# Antibody substitutions at a loop-rich surface of a VOC family protein

The binder, an antibody Fv, covers a surface made mostly of loops on a VOC family protein from a Candidatus Bathyarchaeota archaeon. One long loop, carrying polar and acidic side chains, runs into a strand bearing a lysine, with exposed tyrosines nearby. All structures and binding effects described here are computed rather than measured.

Target sequence: MMKGIEGMITFTYYYDIEKAAEFYRETLEFEEVLSKDWVKIYKLGQDSHIGLVDAKMGHLKPASEKPVMLSVYVEDVYAVHKMLDEKGVKTNHPPQSSGDLDMKGFLLEDTEGYVIEFLTFYTKPYGE

Starting design: VH: EVQLEQSGAELMKPGASVKISCKATGYTSTNRAMEWIKQRPGHSLEWIGEIDFKFLEAYYNEKVKGKVTFTADASSNTAYMQLSSLTSEDSAVYYCARWYKERQYWGQGTTLTVSS VL: DIELTQSPATLSVTPGDSVSLSCRASQSVYAKLHWYQQKSHESPRLLIKYASTLMSGIPSRFSGSGSGTDFTLSINSVETEDFGVYFCQQVNGGPFTFGGGTKLDIK

Predicted structure:
Amino acid sequence: MMKGIEGMITFTYYYDIEKAAEFYRETLEFEEVLSKDWVKIYKLGQDSHIGLVDAKMGHLKPASEKPVMLSVYVEDVYAVHKMLDEKGVKTNHPPQSSGDLDMKGFLLEDTEGYVIEFLTFYTKPYGE
Amino acid sequence: EVQLEQSGAELMKPGASVKISCKATGYTSTNRAMEWIKQRPGHSLEWIGEIDFKFLEAYYNEKVKGKVTFTADASSNTAYMQLSSLTSEDSAVYYCARWYKERQYWGQGTTLTVSS
Amino acid sequence: DIELTQSPATLSVTPGDSVSLSCRASQSVYAKLHWYQQKSHESPRLLIKYASTLMSGIPSRFSGSGSGTDFTLSINSVETEDFGVYFCQQVNGGPFTFGGGTKLDIK
Repeated sequence: MMKGIEGMITFTYYYDIEKAAEFYRETLEFEEVLSKDWVKIYKLGQDSHIGLVDAKMGHLKPASEKPVMLSVYVEDVYAVHKMLDEKGVKTNHPPQSSGDLDMKGFLLEDTEGYVIEFLTFYTKPYGE
Repeated sequence: EVQLEQSGAELMKPGASVKISCKATGYTSTNRAMEWIKQRPGHSLEWIGEIDFKFLEAYYNEKVKGKVTFTADASSNTAYMQLSSLTSEDSAVYYCARWYKERQYWGQGTTLTVSS
Repeated sequence: DIELTQSPATLSVTPGDSVSLSCRASQSVYAKLHWYQQKSHESPRLLIKYASTLMSGIPSRFSGSGSGTDFTLSINSVETEDFGVYFCQQVNGGPFTFGGGTKLDIK
């Protein structure tokens, strides 16, 4: 077992990092913990982070198809959906059951097409 | 064993309202949604919507907006569907269904007949 | 809403025949499609979840395949207990719509 892991940052890459930062900071209301011209970092829960990177300065470039999903699990997915709906954010549907997984959620896209999922676990698939 | 027990058949007049119940038994607790499905004679299944037992929020098929109201009593593990302003188009068998521990359970169905 | 088109509407066969039932979605539902069997005067019974996963207690002569928009339910060597109506359901999102059904009749 790898020892000493203290957390994780997922980096996503953008052609317009300032537009993306406005979405994460203002629309999603994520806590911004670092802001530089080429990178913005948002804290998610206790030890998770998402970092936005300017494509000109990063190792990767945005692509039309992004084979990742940013899944953000929350205490009350209905409260989150209501907040986003009041801000006019388009989602695929209101919170909805997920078949045989004990969760409920919905999807949206950020400013450059990264898919974000918000969900509430009724029974967590990890750690109880 | 998990079972969904629905209330009995209903014979109603046009314009009335009816409330159908679905009681879940055989497990300790769950906040899983209860789904409702309609089937008119000779027609396919129609997903009506679902109600969440933890947050008591409902999601309705647009086709039934204004026709149905879901409620639930989490303490008795019972979901309810109320249909209002009944017409002959509401005559159908109504099922409740729920996922629990990777299996799907269905109620026995409640037949609603709206006399012309 | 995502529309599901099932074909054929009716399929008449003799016990022992092998059959395939089609379900087509109006847009990709990935593998998020379920198959149900409904016998006369009974609740639907889930046969296959997520396109290809056979449910516990369902005979192995049933199988499912497909992804995206085209899905198939196959029954190898139909038995008399298999006659009834078969429905597909998409569970990708929005209202979880059902197909119109395929009736499997004895010839």

Numbering is sequential along each chain. At the start, heavy-chain Glu50 and Asp52 form salt bridges with target Lys104, and heavy-chain Phe55 lies against target Tyr78 and its neighbours. The light chain meets the long loop at target Gln96 and Asp100. Each candidate is compared with the parent sequence, the best design up to that point.

## 1. Heavy-chain D52E + light-chain Y50H

Predicted binding is sharply reduced, and the candidate has no reliable docked structure. In the parent sequence, heavy-chain Asp52 in CDR-H2 pairs with target Lys104, hydrogen-bonds to Tyr122 and rests against Tyr78. Glutamate keeps the charge but may be too long for this site. Light-chain Tyr50 in CDR-L2 also gives up the side chain that bonds to the backbone of target Asp100, so either substitution could be responsible.

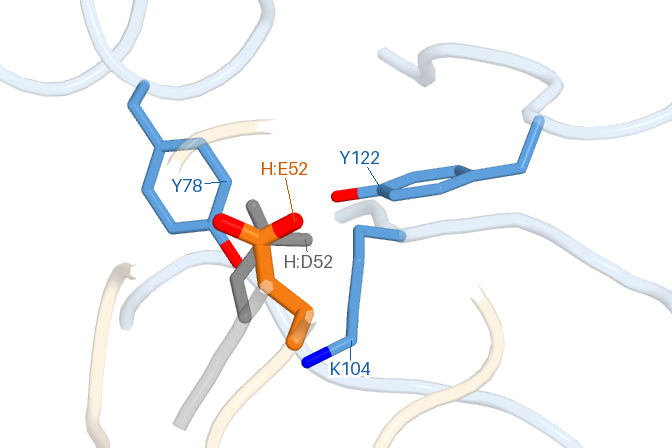
Heavy-chain D52E beside target Tyr78, Lys104 and Tyr122, with the old side chain gray, the new one orange and target residues blue. Throughout, dashed lines are the polar contacts of just the one model drawn; a bond that most other predictions lack is treated as absent in the text.

## 2. Light-chain Y50L + F96Y

This pair improves predicted binding. In CDR-L3, light-chain Tyr96 keeps the phenylalanine's packing on target Gln96 and adds a hydrogen bond to the Ser97 backbone. Heavy-chain Trp99 also gains a bond to the backbone of target Gly99. Light-chain Leu50 loses the tyrosine's hydrogen bond and only grazes target Asp100, a cost the new backbone bonds may outweigh. The candidate becomes the parent sequence.

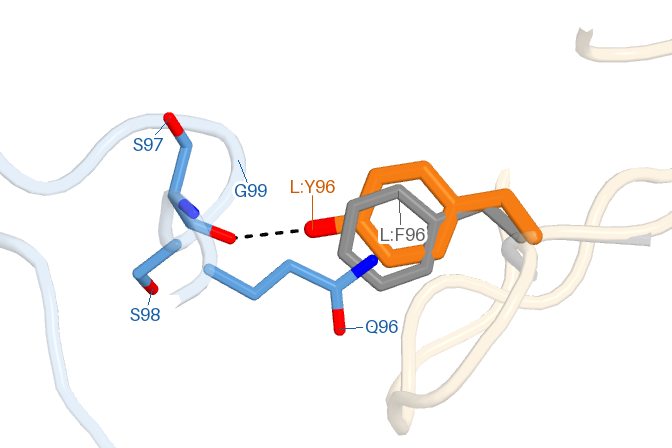
Light-chain F96Y with target Gln96, Ser97, Ser98 and Gly99.

## 3. Light-chain G93R + Y96G

Predicted binding is greatly reduced, and the model cannot place the antibody with confidence. Glycine at light-chain position 96 removes both the ring that covers target Gln96 and the hydroxyl that reaches Ser97. Light-chain Gly93 only brushes target His93 and Gln96, but arginine there may crowd the interface or reshape CDR-L3.

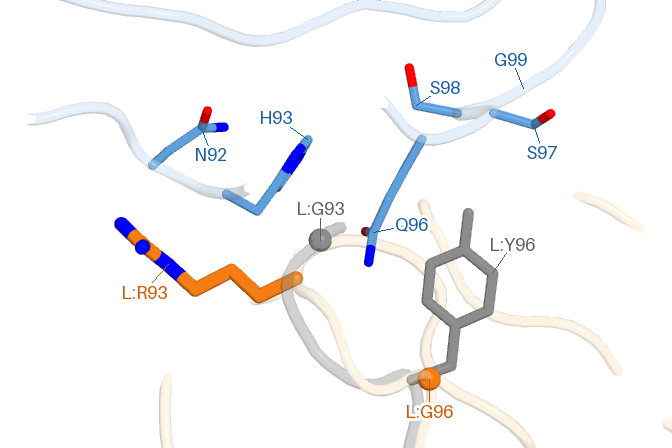
Light-chain Y96G and G93R near target His93, Gln96 and Ser97.

## 4. Heavy-chain E57Y + light-chain L50Y + Y96S

Together these substitutions reduce predicted binding severely, leaving the complex unresolved. Light-chain L50Y restores a starting residue known to fit the modelled interface, so the other changes are likelier causes. Light-chain Ser96 has a hydroxyl but lacks tyrosine's reach and flat face. Heavy-chain Tyr57 adds bulk where glutamate lay against target Tyr78.

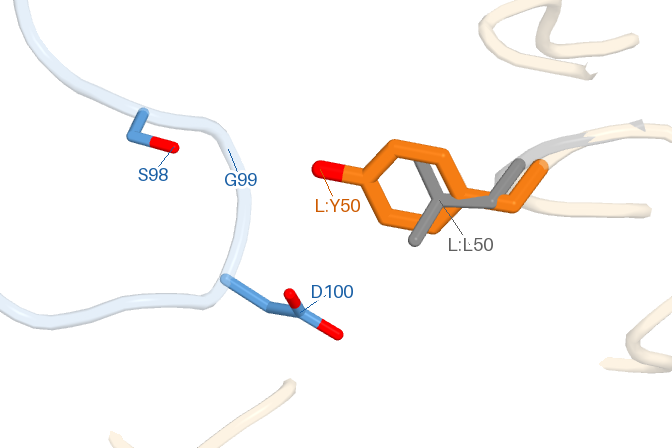
Light-chain L50Y alongside target Ser98, Gly99 and Asp100.

## 5. Heavy-chain A33D + F55Y

Predicted binding is reduced. In CDR-H1, heavy-chain Ala33 has only marginal contact with target Ser97 and Lys104, whereas Asp33 forms a salt bridge with the lysine. Heavy-chain Tyr55 bonds to the backbone of target Glu75, keeps Asp76 and Tyr78, and trades Thr120 for Tyr122. However, heavy-chain Glu50 loses its hydrogen bonds to target Ser97 and its salt bridge with Lys104. The new carboxylate may be displacing a more useful one.

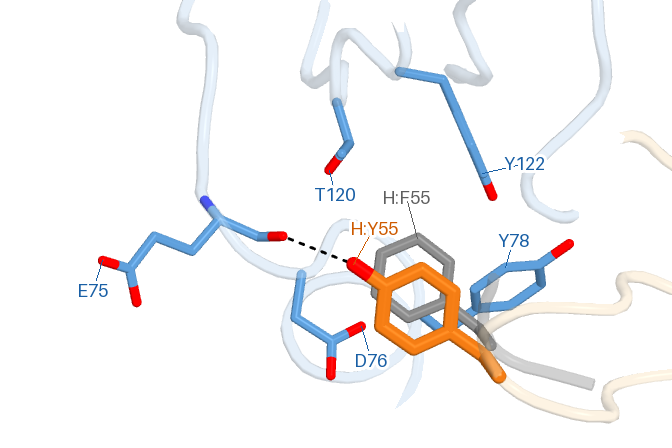
Heavy-chain F55Y among target Glu75, Asp76, Tyr78, Thr120 and Tyr122.

## 6. Light-chain G94I + Y96K

The candidate shows strongly reduced predicted binding, with no dependable binding geometry. Light-chain Gly94 hydrogen-bonds through its backbone to target Gln96, and a branched isoleucine may prevent that close approach. At light-chain position 96, a flexible, charged lysine is probably a poor replacement for the ring that packs on the same glutamine.

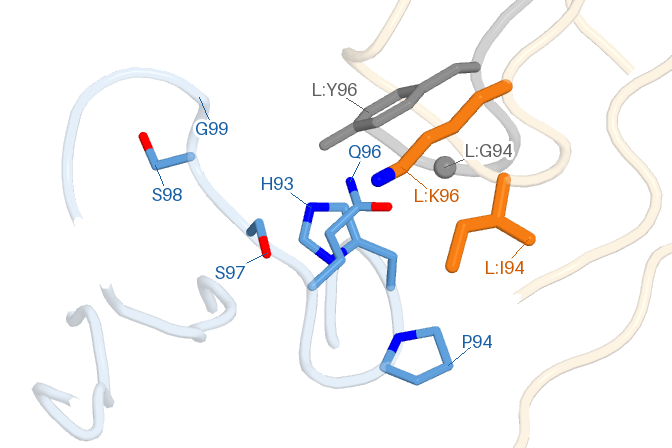
Light-chain Y96K and G94I facing target His93, Pro94, Gln96 and Ser97.

## 7. Heavy-chain A33F + light-chain G94T

Predicted binding is again much reduced, and the docking is uncertain. Both substitutions enlarge small residues. Heavy-chain Phe33 puts a nonpolar ring into the polar region by target Ser97 and Lys104, while light-chain Thr94 may distort the backbone that bonds to target Gln96. Their effects cannot be separated.

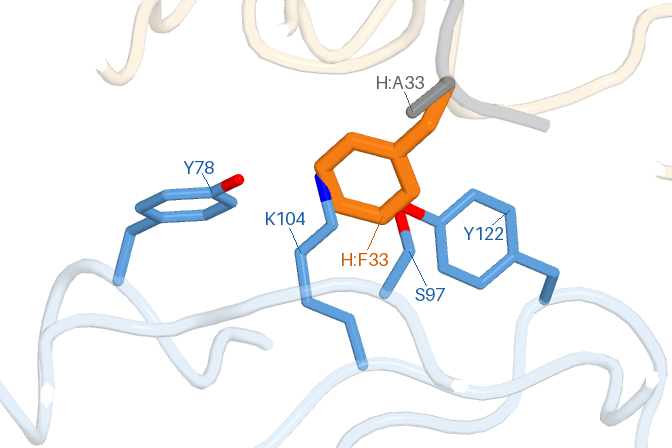
Heavy-chain A33F, laid onto the parent's pose, with target Tyr78, Ser97, Lys104 and Tyr122.

## 8. Heavy-chain N31S + light-chain L50W + Y96W

With these substitutions, predicted binding is improved. Light-chain Trp50 packs on and hydrogen-bonds to target Asp100, which leucine hardly reached. Light-chain Trp96 gives up the tyrosine's backbone bond but covers both target Gln96 and Ser97. Heavy-chain Ser31 touches target Tyr122 as asparagine did.

Elsewhere, heavy-chain Glu50 gains packing on target Gln96, heavy-chain Trp99 loses its bond to target Gly99, and heavy-chain Glu102 approaches the like-charged target Asp100. Broader aromatic coverage of the loop plausibly outweighs these costs. All three substitutions are carried forward.

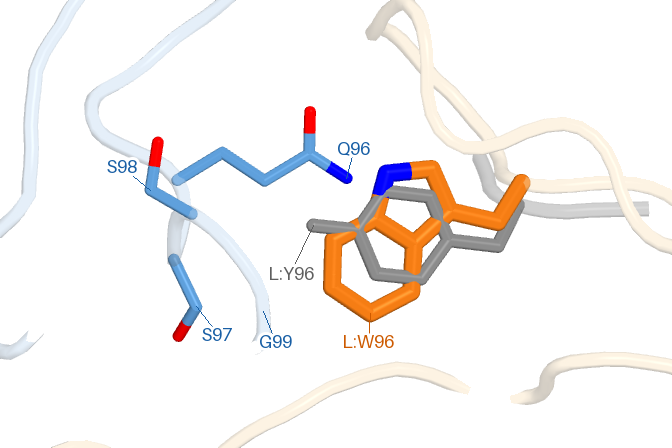
Light-chain Y96W against target Gln96, Ser97, Ser98 and Gly99.

## 9. Heavy-chain E50W + F55T

A large reduction in predicted binding follows, and no convincing complex emerges. Heavy-chain Glu50 bonds to the side chain and backbone of target Ser97 and pairs with Lys104, a role that bulky, uncharged tryptophan is unlikely to fill. Heavy-chain Thr55 is probably too small to cover target Asp76, Tyr78, Thr120 and Tyr122 as phenylalanine does.

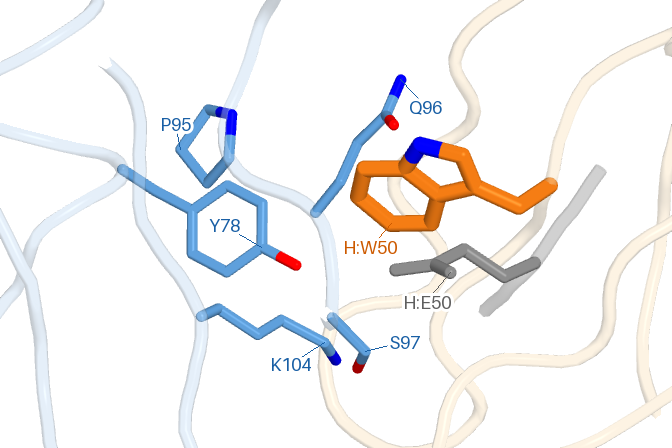
Heavy-chain E50W near target Tyr78, Gln96, Ser97 and Lys104.

## 10. Heavy-chain E50S + Y59Q + light-chain G94A

Predicted binding is heavily reduced, with the antibody's position left in doubt. Serine at heavy-chain position 50 lacks the length and charge that link target Ser97 and Lys104. Heavy-chain Gln59 removes a ring from target Pro94 and Gln96, and light-chain Ala94 adds a methyl group beside the backbone bond to Gln96. Any of these could contribute.

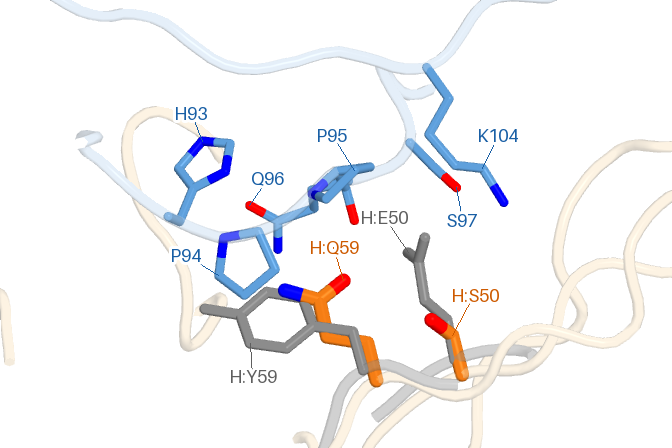
Heavy-chain E50S and Y59Q, laid onto the parent's pose, with target Pro94, Gln96, Ser97 and Lys104.

## 11. Heavy-chain F55L + E57L + light-chain K49N

This combination markedly reduces predicted binding and yields no trustworthy pose. The heavy-chain leucines replace residues that lie against target Tyr78, and hydrophobicity alone may not substitute for the flat ring of Phe55. In the light-chain framework, neutral Asn49 cannot keep the lysine's salt bridge with target Asp100.

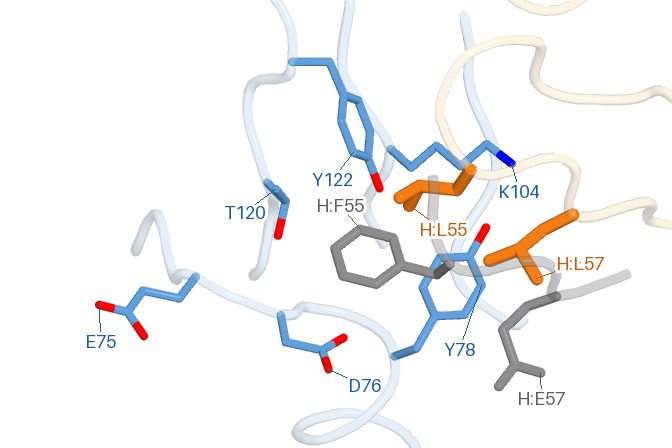
Heavy-chain F55L and E57L by target Asp76, Tyr78, Thr120 and Tyr122.

## 12. Heavy-chain R32V + D52F + F55M

Predicted binding is steeply reduced, and the model does not settle on an interface. Heavy-chain Val32 and Phe52 remove the charges that pair with target Asp102 and Lys104, respectively, while heavy-chain Met55 takes away the ring on target Tyr78. Nonpolar residues probably suit these charged target sites poorly.

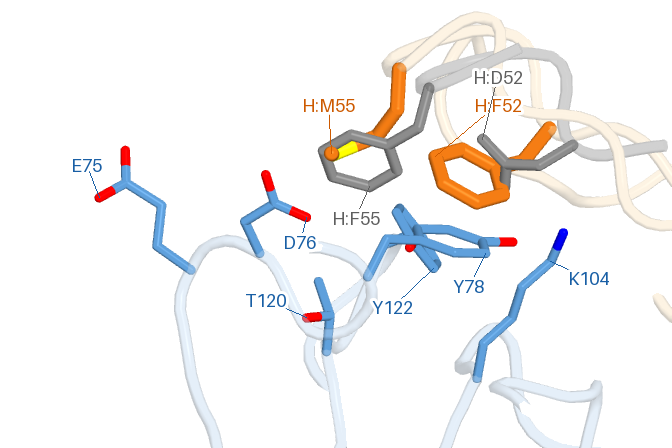
Heavy-chain D52F and F55M with target Asp76, Tyr78, Lys104 and Tyr122.

## 13. Heavy-chain A33E + Y59F

For this candidate, predicted binding is reduced. Heavy-chain Phe59 preserves the packing on target Pro94 and Gln96. Unlike alanine, heavy-chain Glu33 bonds to target Ser97 and Tyr122 and pairs with Lys104, and heavy-chain Arg32 gains contacts with target Gly99, Leu101 and Tyr122. Yet heavy-chain Glu50 loses its packing on target Gln96 and its bonds to Ser97. As in candidate 5, an acid at position 33 appears to compete with Glu50.

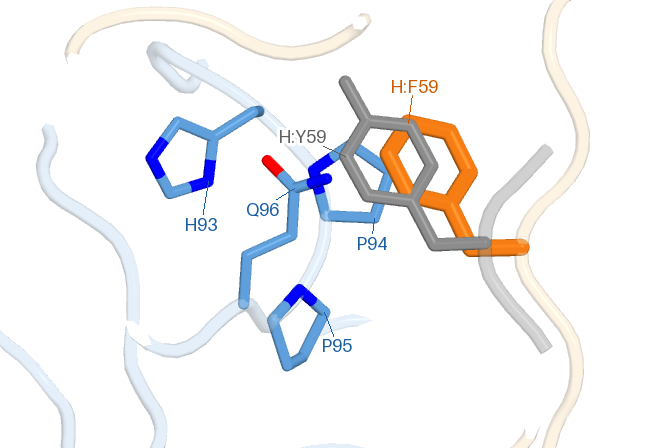
Heavy-chain Y59F beside target His93, Pro94, Pro95 and Gln96.

## 14. Heavy-chain K54E + light-chain A31S

The outcome is improved predicted binding. Heavy-chain Lys54 packs on target Tyr122, whereas Glu54 forms a salt bridge with Lys104. Light-chain position 31 has no stable target contact before or after, so the charge reversal is the likelier cause, although it is not tested alone.

Heavy-chain Arg32 gains a bond to the target Gly99 backbone and packing on Tyr122, and heavy-chain Phe55 now touches target Lys104. Heavy-chain Ser31 and Asp52 lose their contact and hydrogen bond, respectively, with target Tyr122. Heavy-chain Glu50 gives up its salt bridge with target Lys104 but, unlike in candidates 5 and 13, keeps its bonds to Ser97. Both substitutions are retained.

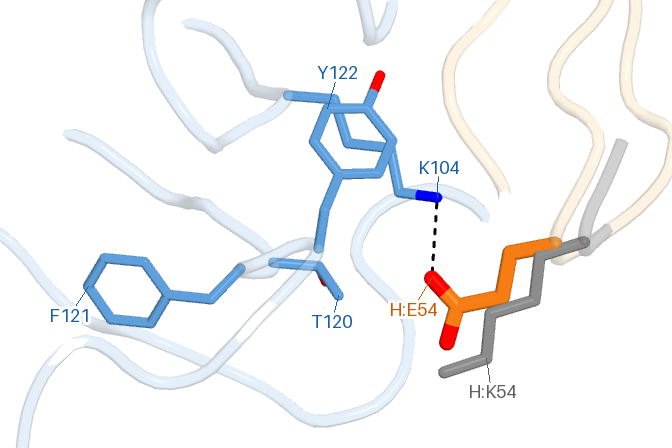
Heavy-chain K54E with target Lys104, Thr120, Phe121 and Tyr122.

## The final design and what the target favors

Candidate 14 is the best design overall, with a confidently modelled interface and predicted binding greatly improved over the start. It carries heavy-chain N31S + K54E and light-chain A31S + Y50W + F96W.

Final design: VH: EVQLEQSGAELMKPGASVKISCKATGYTSTSRAMEWIKQRPGHSLEWIGEIDFEFLEAYYNEKVKGKVTFTADASSNTAYMQLSSLTSEDSAVYYCARWYKERQYWGQGTTLTVSS VL: DIELTQSPATLSVTPGDSVSLSCRASQSVYSKLHWYQQKSHESPRLLIKWASTLMSGIPSRFSGSGSGTDFTLSINSVETEDFGVYFCQQVNGGPWTFGGGTKLDIK

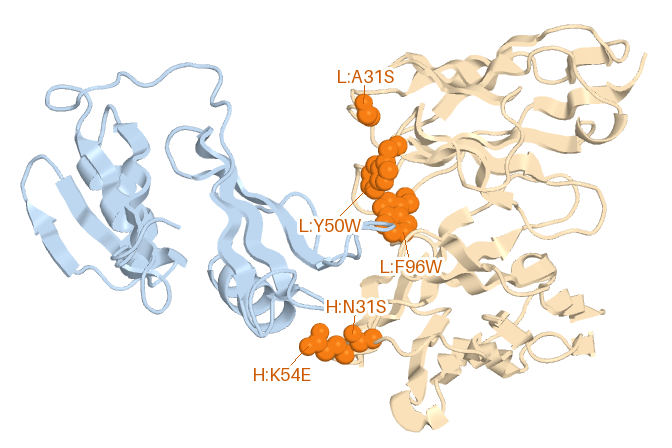
The final complex, with the target pale blue, the binder pale orange and side chains that differ from the start as orange spheres.

The predictions favor complementary charges: heavy-chain Asp52 and Glu54 at target Lys104, heavy-chain Arg32 at target Asp102, and light-chain Lys49 at target Asp100. Target Ser97 is held by hydrogen bonds from heavy-chain Glu35 and Glu50, and the Glu50 bonds persist in every improved candidate.

They also favor aromatic rings along the long loop, with light-chain Trp96 on target Gln96 and Ser97, light-chain Trp50 at target Asp100 and Leu101, heavy-chain Tyr59 on target Pro94, and heavy-chain Trp99 on target Gly99. Heavy-chain Phe55 supplies a further ring at target Tyr78. Small residues appear to suit heavy-chain position 33 and light-chain position 94, where glycine's backbone bonds to target Gln96.

The predictions disfavor non-aromatic residues at light-chain 96 or heavy-chain 55, replacement of heavy-chain Glu50, Asp52 or light-chain Gly94, and acidic or bulky residues at heavy-chain 33. Because every candidate combines substitutions, these preferences are inferences from recurring patterns.